# Minibinder designs against a Pseudomonas phage NinX family protein

Target, a NinX family phage protein from Pseudomonas: MTQATTVTIVVETAELQGAALDWAVAQVVGDRVQILDGGRVHHVDSHGHVESRYQPSTSWSQAGRLMDTHIKRMGDCGEPVAGWDAIPEGKQCFAIAHNGEFATGPTTRVAACRAVVLANLGGTIEVPASLVKP

Starting minibinder: SENYTEEERKEILERNSKDVAEIAKEMKLSKTKKLEMWMVVAMSGKDMSREAVRELMEKGANGATAEELLELLQ

Predicted starting complex, target first:
Amino acid sequence: MTQATTVTIVVETAELQGAALDWAVAQVVGDRVQILDGGRVHHVDSHGHVESRYQPSTSWSQAGRLMDTHIKRMGDCGEPVAGWDAIPEGKQCFAIAHNGEFATGPTTRVAACRAVVLANLGGTIEVPASLVKP
Amino acid sequence: SENYTEEERKEILERNSKDVAEIAKEMKLSKTKKLEMWMVVAMSGKDMSREAVRELMEKGANGATAEELLELLQ
Repeated sequence: MTQATTVTIVVETAELQGAALDWAVAQVVGDRVQILDGGRVHHVDSHGHVESRYQPSTSWSQAGRLMDTHIKRMGDCGEPVAGWDAIPEGKQCFAIAHNGEFATGPTTRVAACRAVVLANLGGTIEVPASLVKP
Repeated sequence: SENYTEEERKEILERNSKDVAEIAKEMKLSKTKKLEMWMVVAMSGKDMSREAVRELMEKGANGATAEELLELLQ
């Protein structure tokens, strides 16, 4: 292949968020998606027609199937007691994938998505750079 | 399995949480690994000695997953 205009960036799975995280989930679970609208991820049907926004990291309806099939445990980290600093920002929730991998996030949806990606694609992932725009 | 009162559960969590924090500092664990270990101990509900907490955390630092650790505490 001599086309070389697709640019990727290496991202730590524990820090994936937004469209990059959503895209990574699609790679794991095999959902058909396309990157549109300046880095937005959309579901695509079997005929190639672009459908609604694909966003399991921020949509309960899209995350639910993922949680049922890929997540062993999830919830709030809660408030630690004596001897602890405050829970770090962005790590208020946790998820454990079926293979035992542990991830955190600001919501259970984000934690679950990260845990699924971590369990299947590892601690770093290459994502299209358009999904990680400043 | 143990049937602790609500007050006993809080006391157990408090003691175990202090041990996790002190041991994580001694072991120089990352903030994420420290949180992982605390969540394992908290979810287990077990009244653990400090040495049991240390042994658990050493396994976690050496590659045991959170779920593997929870299974060990069953």

All structures and binding changes described here were predicted by a model, not measured.

1. L35F was predicted to bind worse than the starting design, which remained the reference. L35, in the binder's helix 2, had packed against target C77 and W84. With phenylalanine there, the binder could not be placed reliably. The site may suit leucine's particular shape, with little room for a rigid ring.

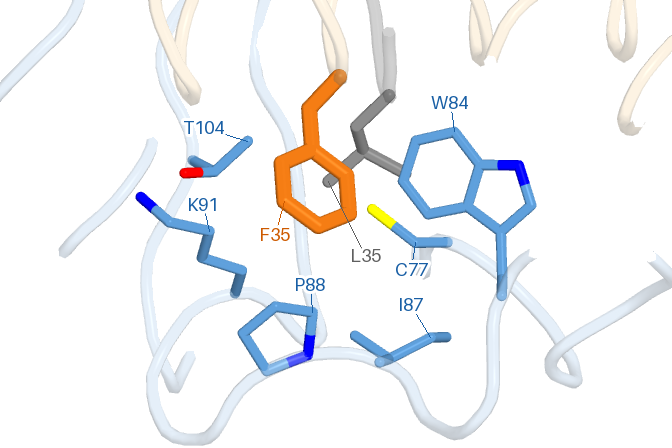
Close-up of L35F with target C77, W84 and I87, showing the old side chain in gray, the new one in orange and target residues in blue. Here and below, any dashes link polar atoms that lie close in one sampled model; the text counts only contacts that most of the models share.

2. K31P/W38N was expected to be a stronger binder and became the reference. Both positions lay in helix 2. Position 31 had no consistent contact with the target as either lysine or proline. W38 had rested on target P80, whereas the smaller, polar N38 found no regular partner. The contacts did not explain the gain.

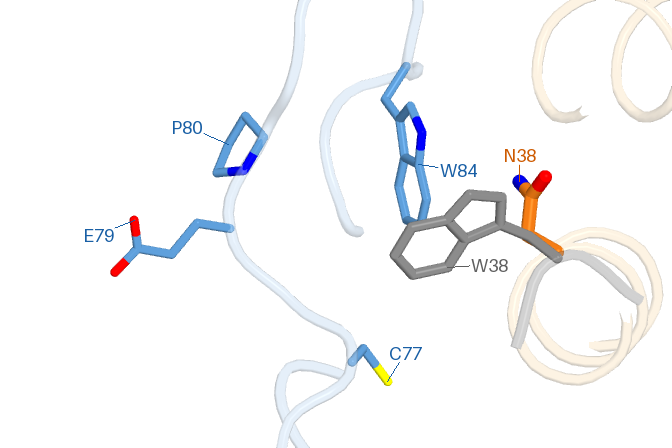
Close-up of W38N with target C77, E79, P80 and W84.

3. With K34A/E36F, computed binding went down, and both mutations were dropped. In the reference, K34 of helix 2 formed a salt bridge with target D85, and E36 lay against target F102. The mutant had no dependable docked structure. Losing the charge pair or crowding F102 with another ring could each have been responsible.

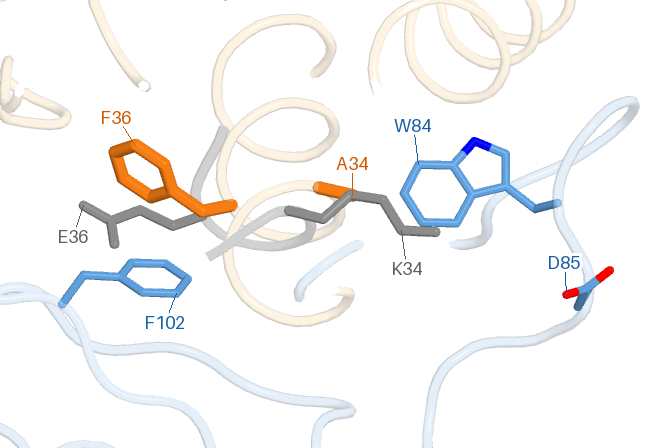
Close-up of K34A/E36F with target W84, D85 and F102.

4. M39V/A42K, in helix 2, was predicted to be helpful and was carried forward. The shorter V39 kept methionine's contacts with target C77, F94 and F102, so a compact hydrophobic side chain seemed sufficient for this nonpolar patch. K42 grazed target D76, C77 and G78, which alanine had not reached, and binder M43 gained contact with target R73. A positive charge near D76 may have helped, though the two mutations were not separated.

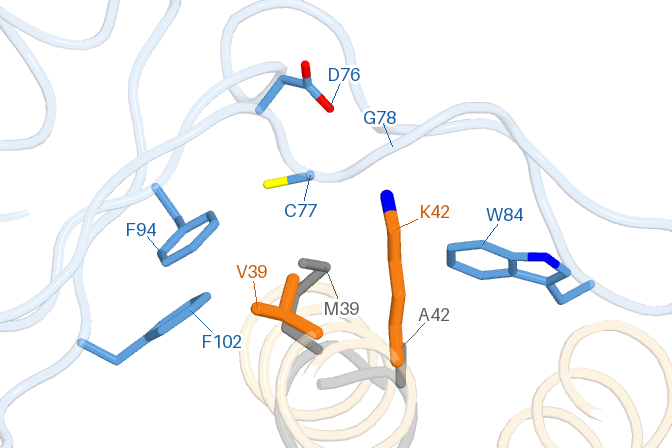
Close-up of M39V/A42K with target D76, C77, G78, F94 and F102.

5. L35I/A66L was predicted to bind much worse and was discarded. L35 had lain against target C77. A66, in helix 4, had nestled against target I96 and F102, with a hydrogen bond between its backbone and that of target G100. No reliable binding mode remained. Leucine may have been too large for that close approach, or isoleucine's branching may have fitted poorly at position 35.

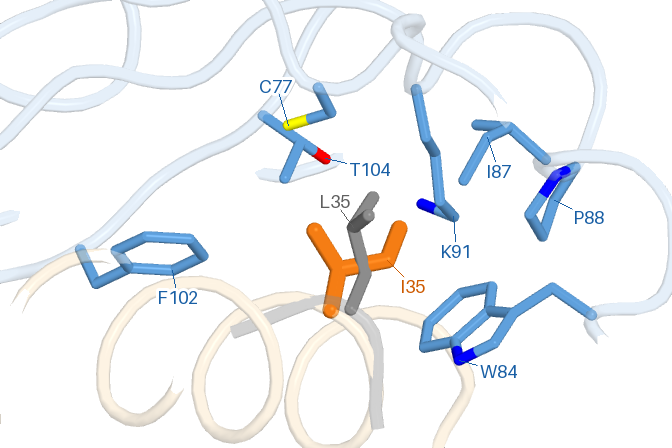
Close-up of L35I with target C77, W84 and F102.

6. For A21K/E67R, computed binding fell sharply, and the reference was unchanged. K21, in helix 1, kept alanine's contact with target W84 and added a hydrogen bond to the backbone of target G83, while binder V20 also reached W84. In helix 4, E67 had formed salt bridges with target K72 and R73; R67 instead hydrogen-bonded to the backbone of target H98. Binder A66 lost contact with target F102, and binder L70 with R73. Reversing the charge beside two basic residues was the likelier cause.

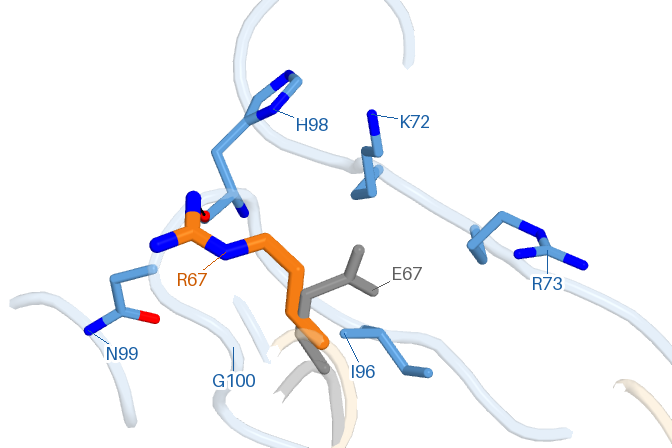
Close-up of E67R with target K72, R73 and H98.

7. L13Q/E36M was predicted to bind better and replaced the reference. In helix 1, L13 had only brushed target V81, and Q13 made no lasting contact. M36 lay on target F102 as glutamate had, and the backbone of binder S17 gained a hydrogen bond to target W84. A flexible, nonpolar methionine plausibly suited the aromatic ring better than an acid did, although L13Q may have contributed.

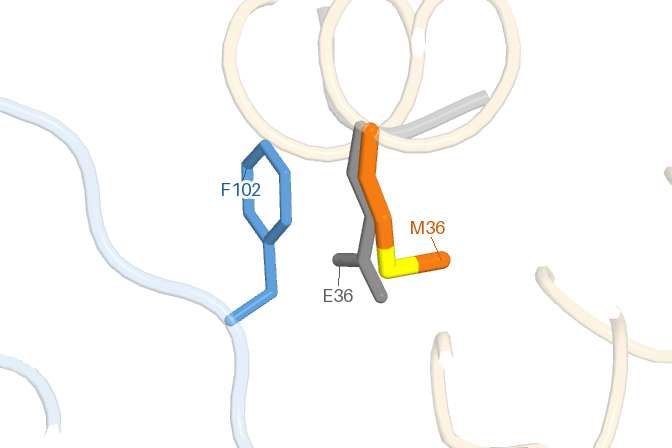
Close-up of E36M with target F102.

8. T32I/M43L, in helix 2, left computed binding about the same and was not kept. T32 had only skimmed target F102, whereas I32 packed against both F102 and target T104. L43 retained methionine's contact with target F94 but not with target R73. Either both changes mattered little or their effects cancelled.

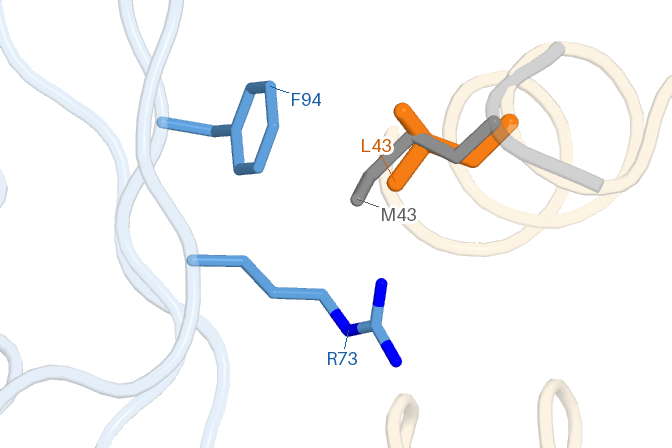
Close-up of M43L with target R73 and F94.

9. K34A alone was expected to give a stronger binder and was adopted. In this reference, K34 lay against target W84 without a salt bridge, and A34 made only light contact with W84 and target V81. Nearby contacts rearranged: binder P31 settled on W84, while binder S17 and A21 left W84 for target A82, with S17 hydrogen-bonding to its backbone. Removing the long lysine may have let this target loop sit more comfortably. The result also pointed to E36F as the problem in design 3, although the background had since changed.

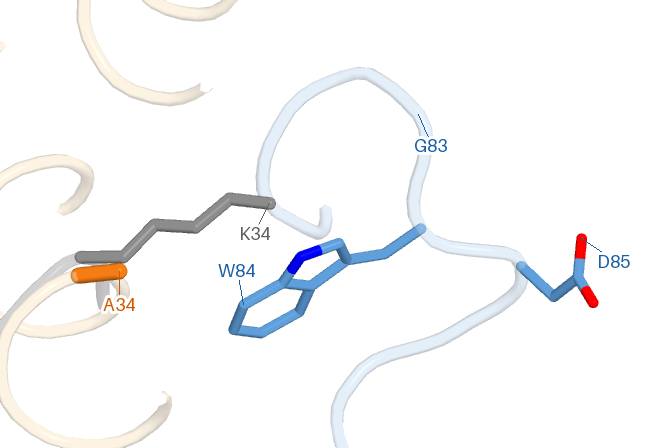
Close-up of K34A with target G83, W84 and D85.

10. A64M was predicted to be harmful and was left out. This binder loop position had no persistent target contact with either side chain. Elsewhere, hydrogen bonds were lost from binder S17 to the backbone of target A82 and from binder N38 to that of target E79. The effect appeared indirect, and the contacts did not reveal its cause.

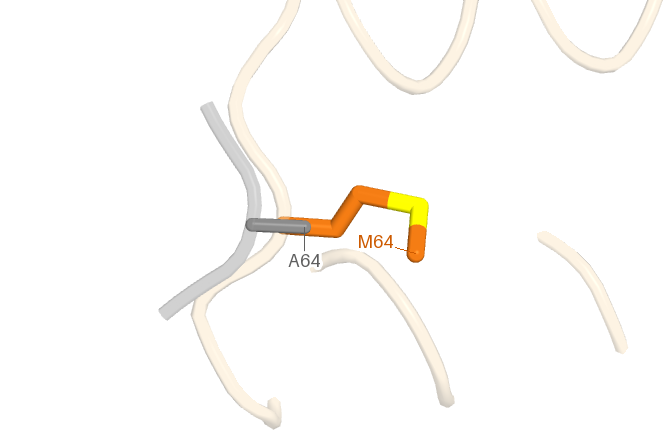
Close-up of A64M, with no target residue near enough to be drawn.

11. L35R/E67N was expected to be a far weaker binder and was set aside. In the reference, L35 packed against target C77 and W84, while E67 leaned on target K72 and formed a salt bridge with target R73. The mutant could not be docked with any certainty. It put a charge into a hydrophobic site and removed an acid from a basic one, and either change might have been enough.

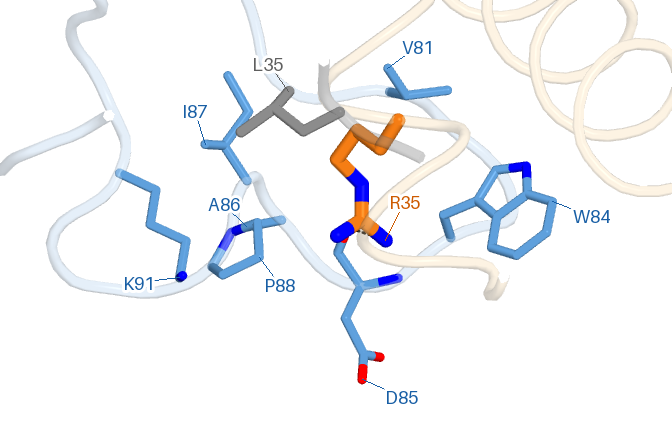
Close-up of L35R with target V81, W84, D85 and K91.

12. With T32I alone, computed binding went down, so threonine stayed. T32 had lightly touched target K91, while I32 made only glancing contact with target F102 and T104. Binder S17 and A21 shifted from target A82 to neighboring loop residues, and binder P31 lost target W84. The added hydrophobic bulk seemed to undo the arrangement gained in design 9, which had not been there to lose in design 8.

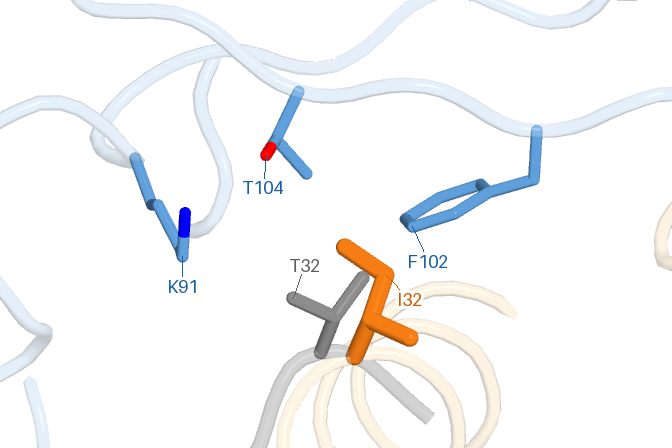
Close-up of T32I with target K91, F102 and T104.

13. Q13S/K18R, in helix 1, was predicted to be harmless but no improvement, and the reference stood. Neither glutamine nor serine at position 13 engaged the target consistently. R18 lay more fully against target A82 than lysine had. Both swaps conserved the polar or basic character of the side chain, which may be why so little changed.

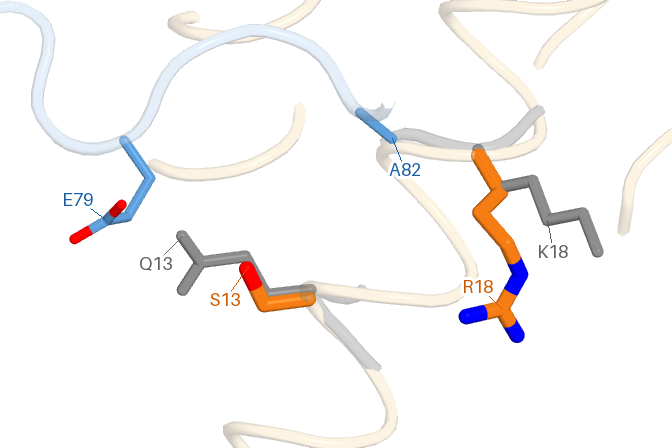
Close-up of Q13S/K18R with target E79 and A82.

14. K18R/E67Y was predicted to bind far worse and was not retained. R18, like lysine, just brushed target A82. Y67 still rested on target K72 but could not form the salt bridge with target R73. Binder A21, P31 and N38 also lost their respective contacts with target A82, W84 and the E79 backbone. Since K18R had been tolerated in design 13, the missing negative charge was the probable cause, consistent with designs 6 and 11.

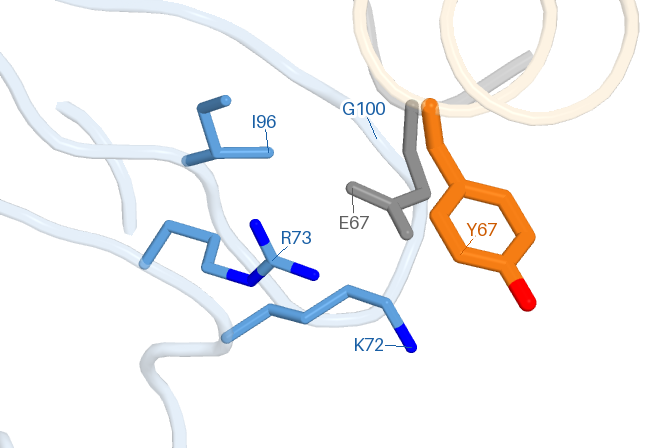
Close-up of K18R/E67Y with target K72, R73, I96 and G100.

15. M36A/N38M was expected to be a weaker binder, and neither mutation was kept. A36 still touched target F102, though with less nonpolar surface to offer. M38 packed against target V81, as asparagine had, and added target W84, but gave up the hydrogen bond to the backbone of target E79. Binder S17 and A21 again left target A82, and binder P31 lost W84. New contacts, including binder T32 with F102, apparently did not compensate.

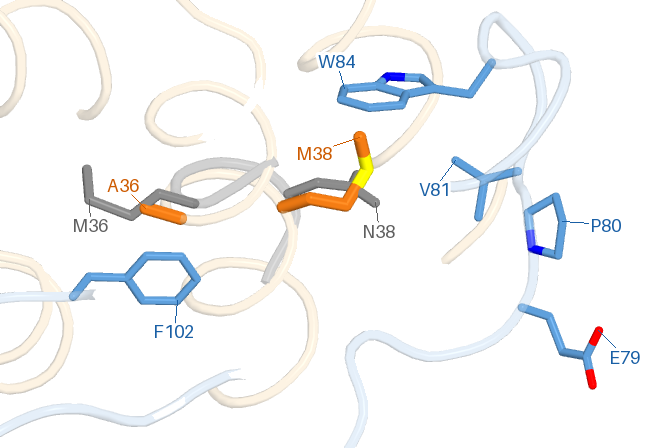
Close-up of M36A/N38M with target E79, V81, W84 and F102.

16. With M43L/M48L, computed binding went up, and the design became the reference. L43 again kept target F94 and lost target R73, while loop position 48 made no regular target contact before or after. Binder K42 gained hydrogen bonds to the backbones of target D76 and C77. The shorter leucine may have let helix 2 settle closer, but M43L had brought no gain alongside T32I in design 8, and M48L could have acted through the binder's fold.

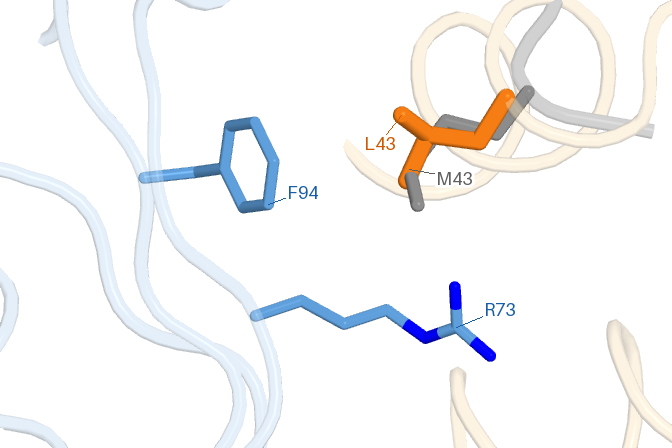
Close-up of M43L with target R73 and F94.

Design 16 was the best overall, with a confidently modelled interface and much better predicted binding than the start. It carried L13Q/K31P/K34A/E36M/W38N/M39V/A42K/M43L/M48L.

Final sequence: SENYTEEERKEIQERNSKDVAEIAKEMKLSPTKALMMNVVVKLSGKDLSREAVRELMEKGANGATAEELLELLQ

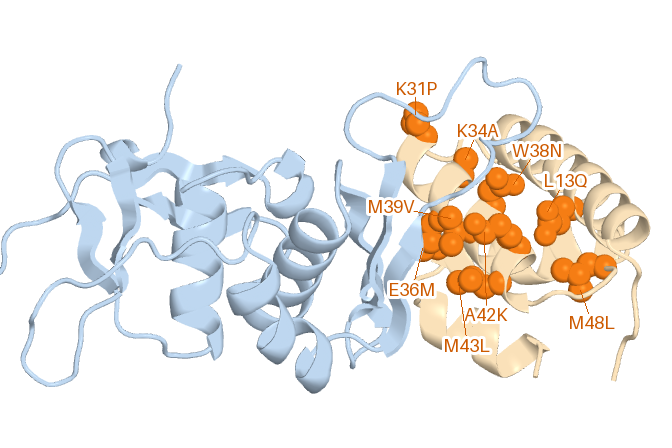
The final complex, with the target in pale blue, the binder in pale orange and side chains that differ from the start as orange spheres.

The predictions favored a hydrophobic face of moderately sized side chains on helix 2: L35 against target C77 and W84, M36 on target F102, V39 on target C77, F94 and F102, and L43 on target F94. Beside these, polar N38 and K42 bonded to the target backbone at E79 and at D76 and C77. A small residue at binder position 34 was preferred, with P31 on target W84 and S17, K18 and A21 along target A82. In helix 4, the predictions favored a small A66 against target I96 and F102 and an acidic E67 facing target K72 and R73, supported by L70.

The clearest things to avoid were replacing L35 or E67: every design that did so was predicted to bind worse, though only L35F was tested alone. Isoleucine at binder position 32 and methionine at 64 were also disfavored, as, less certainly, were phenylalanine at 36, leucine at 66 and large nonpolar side chains at 38.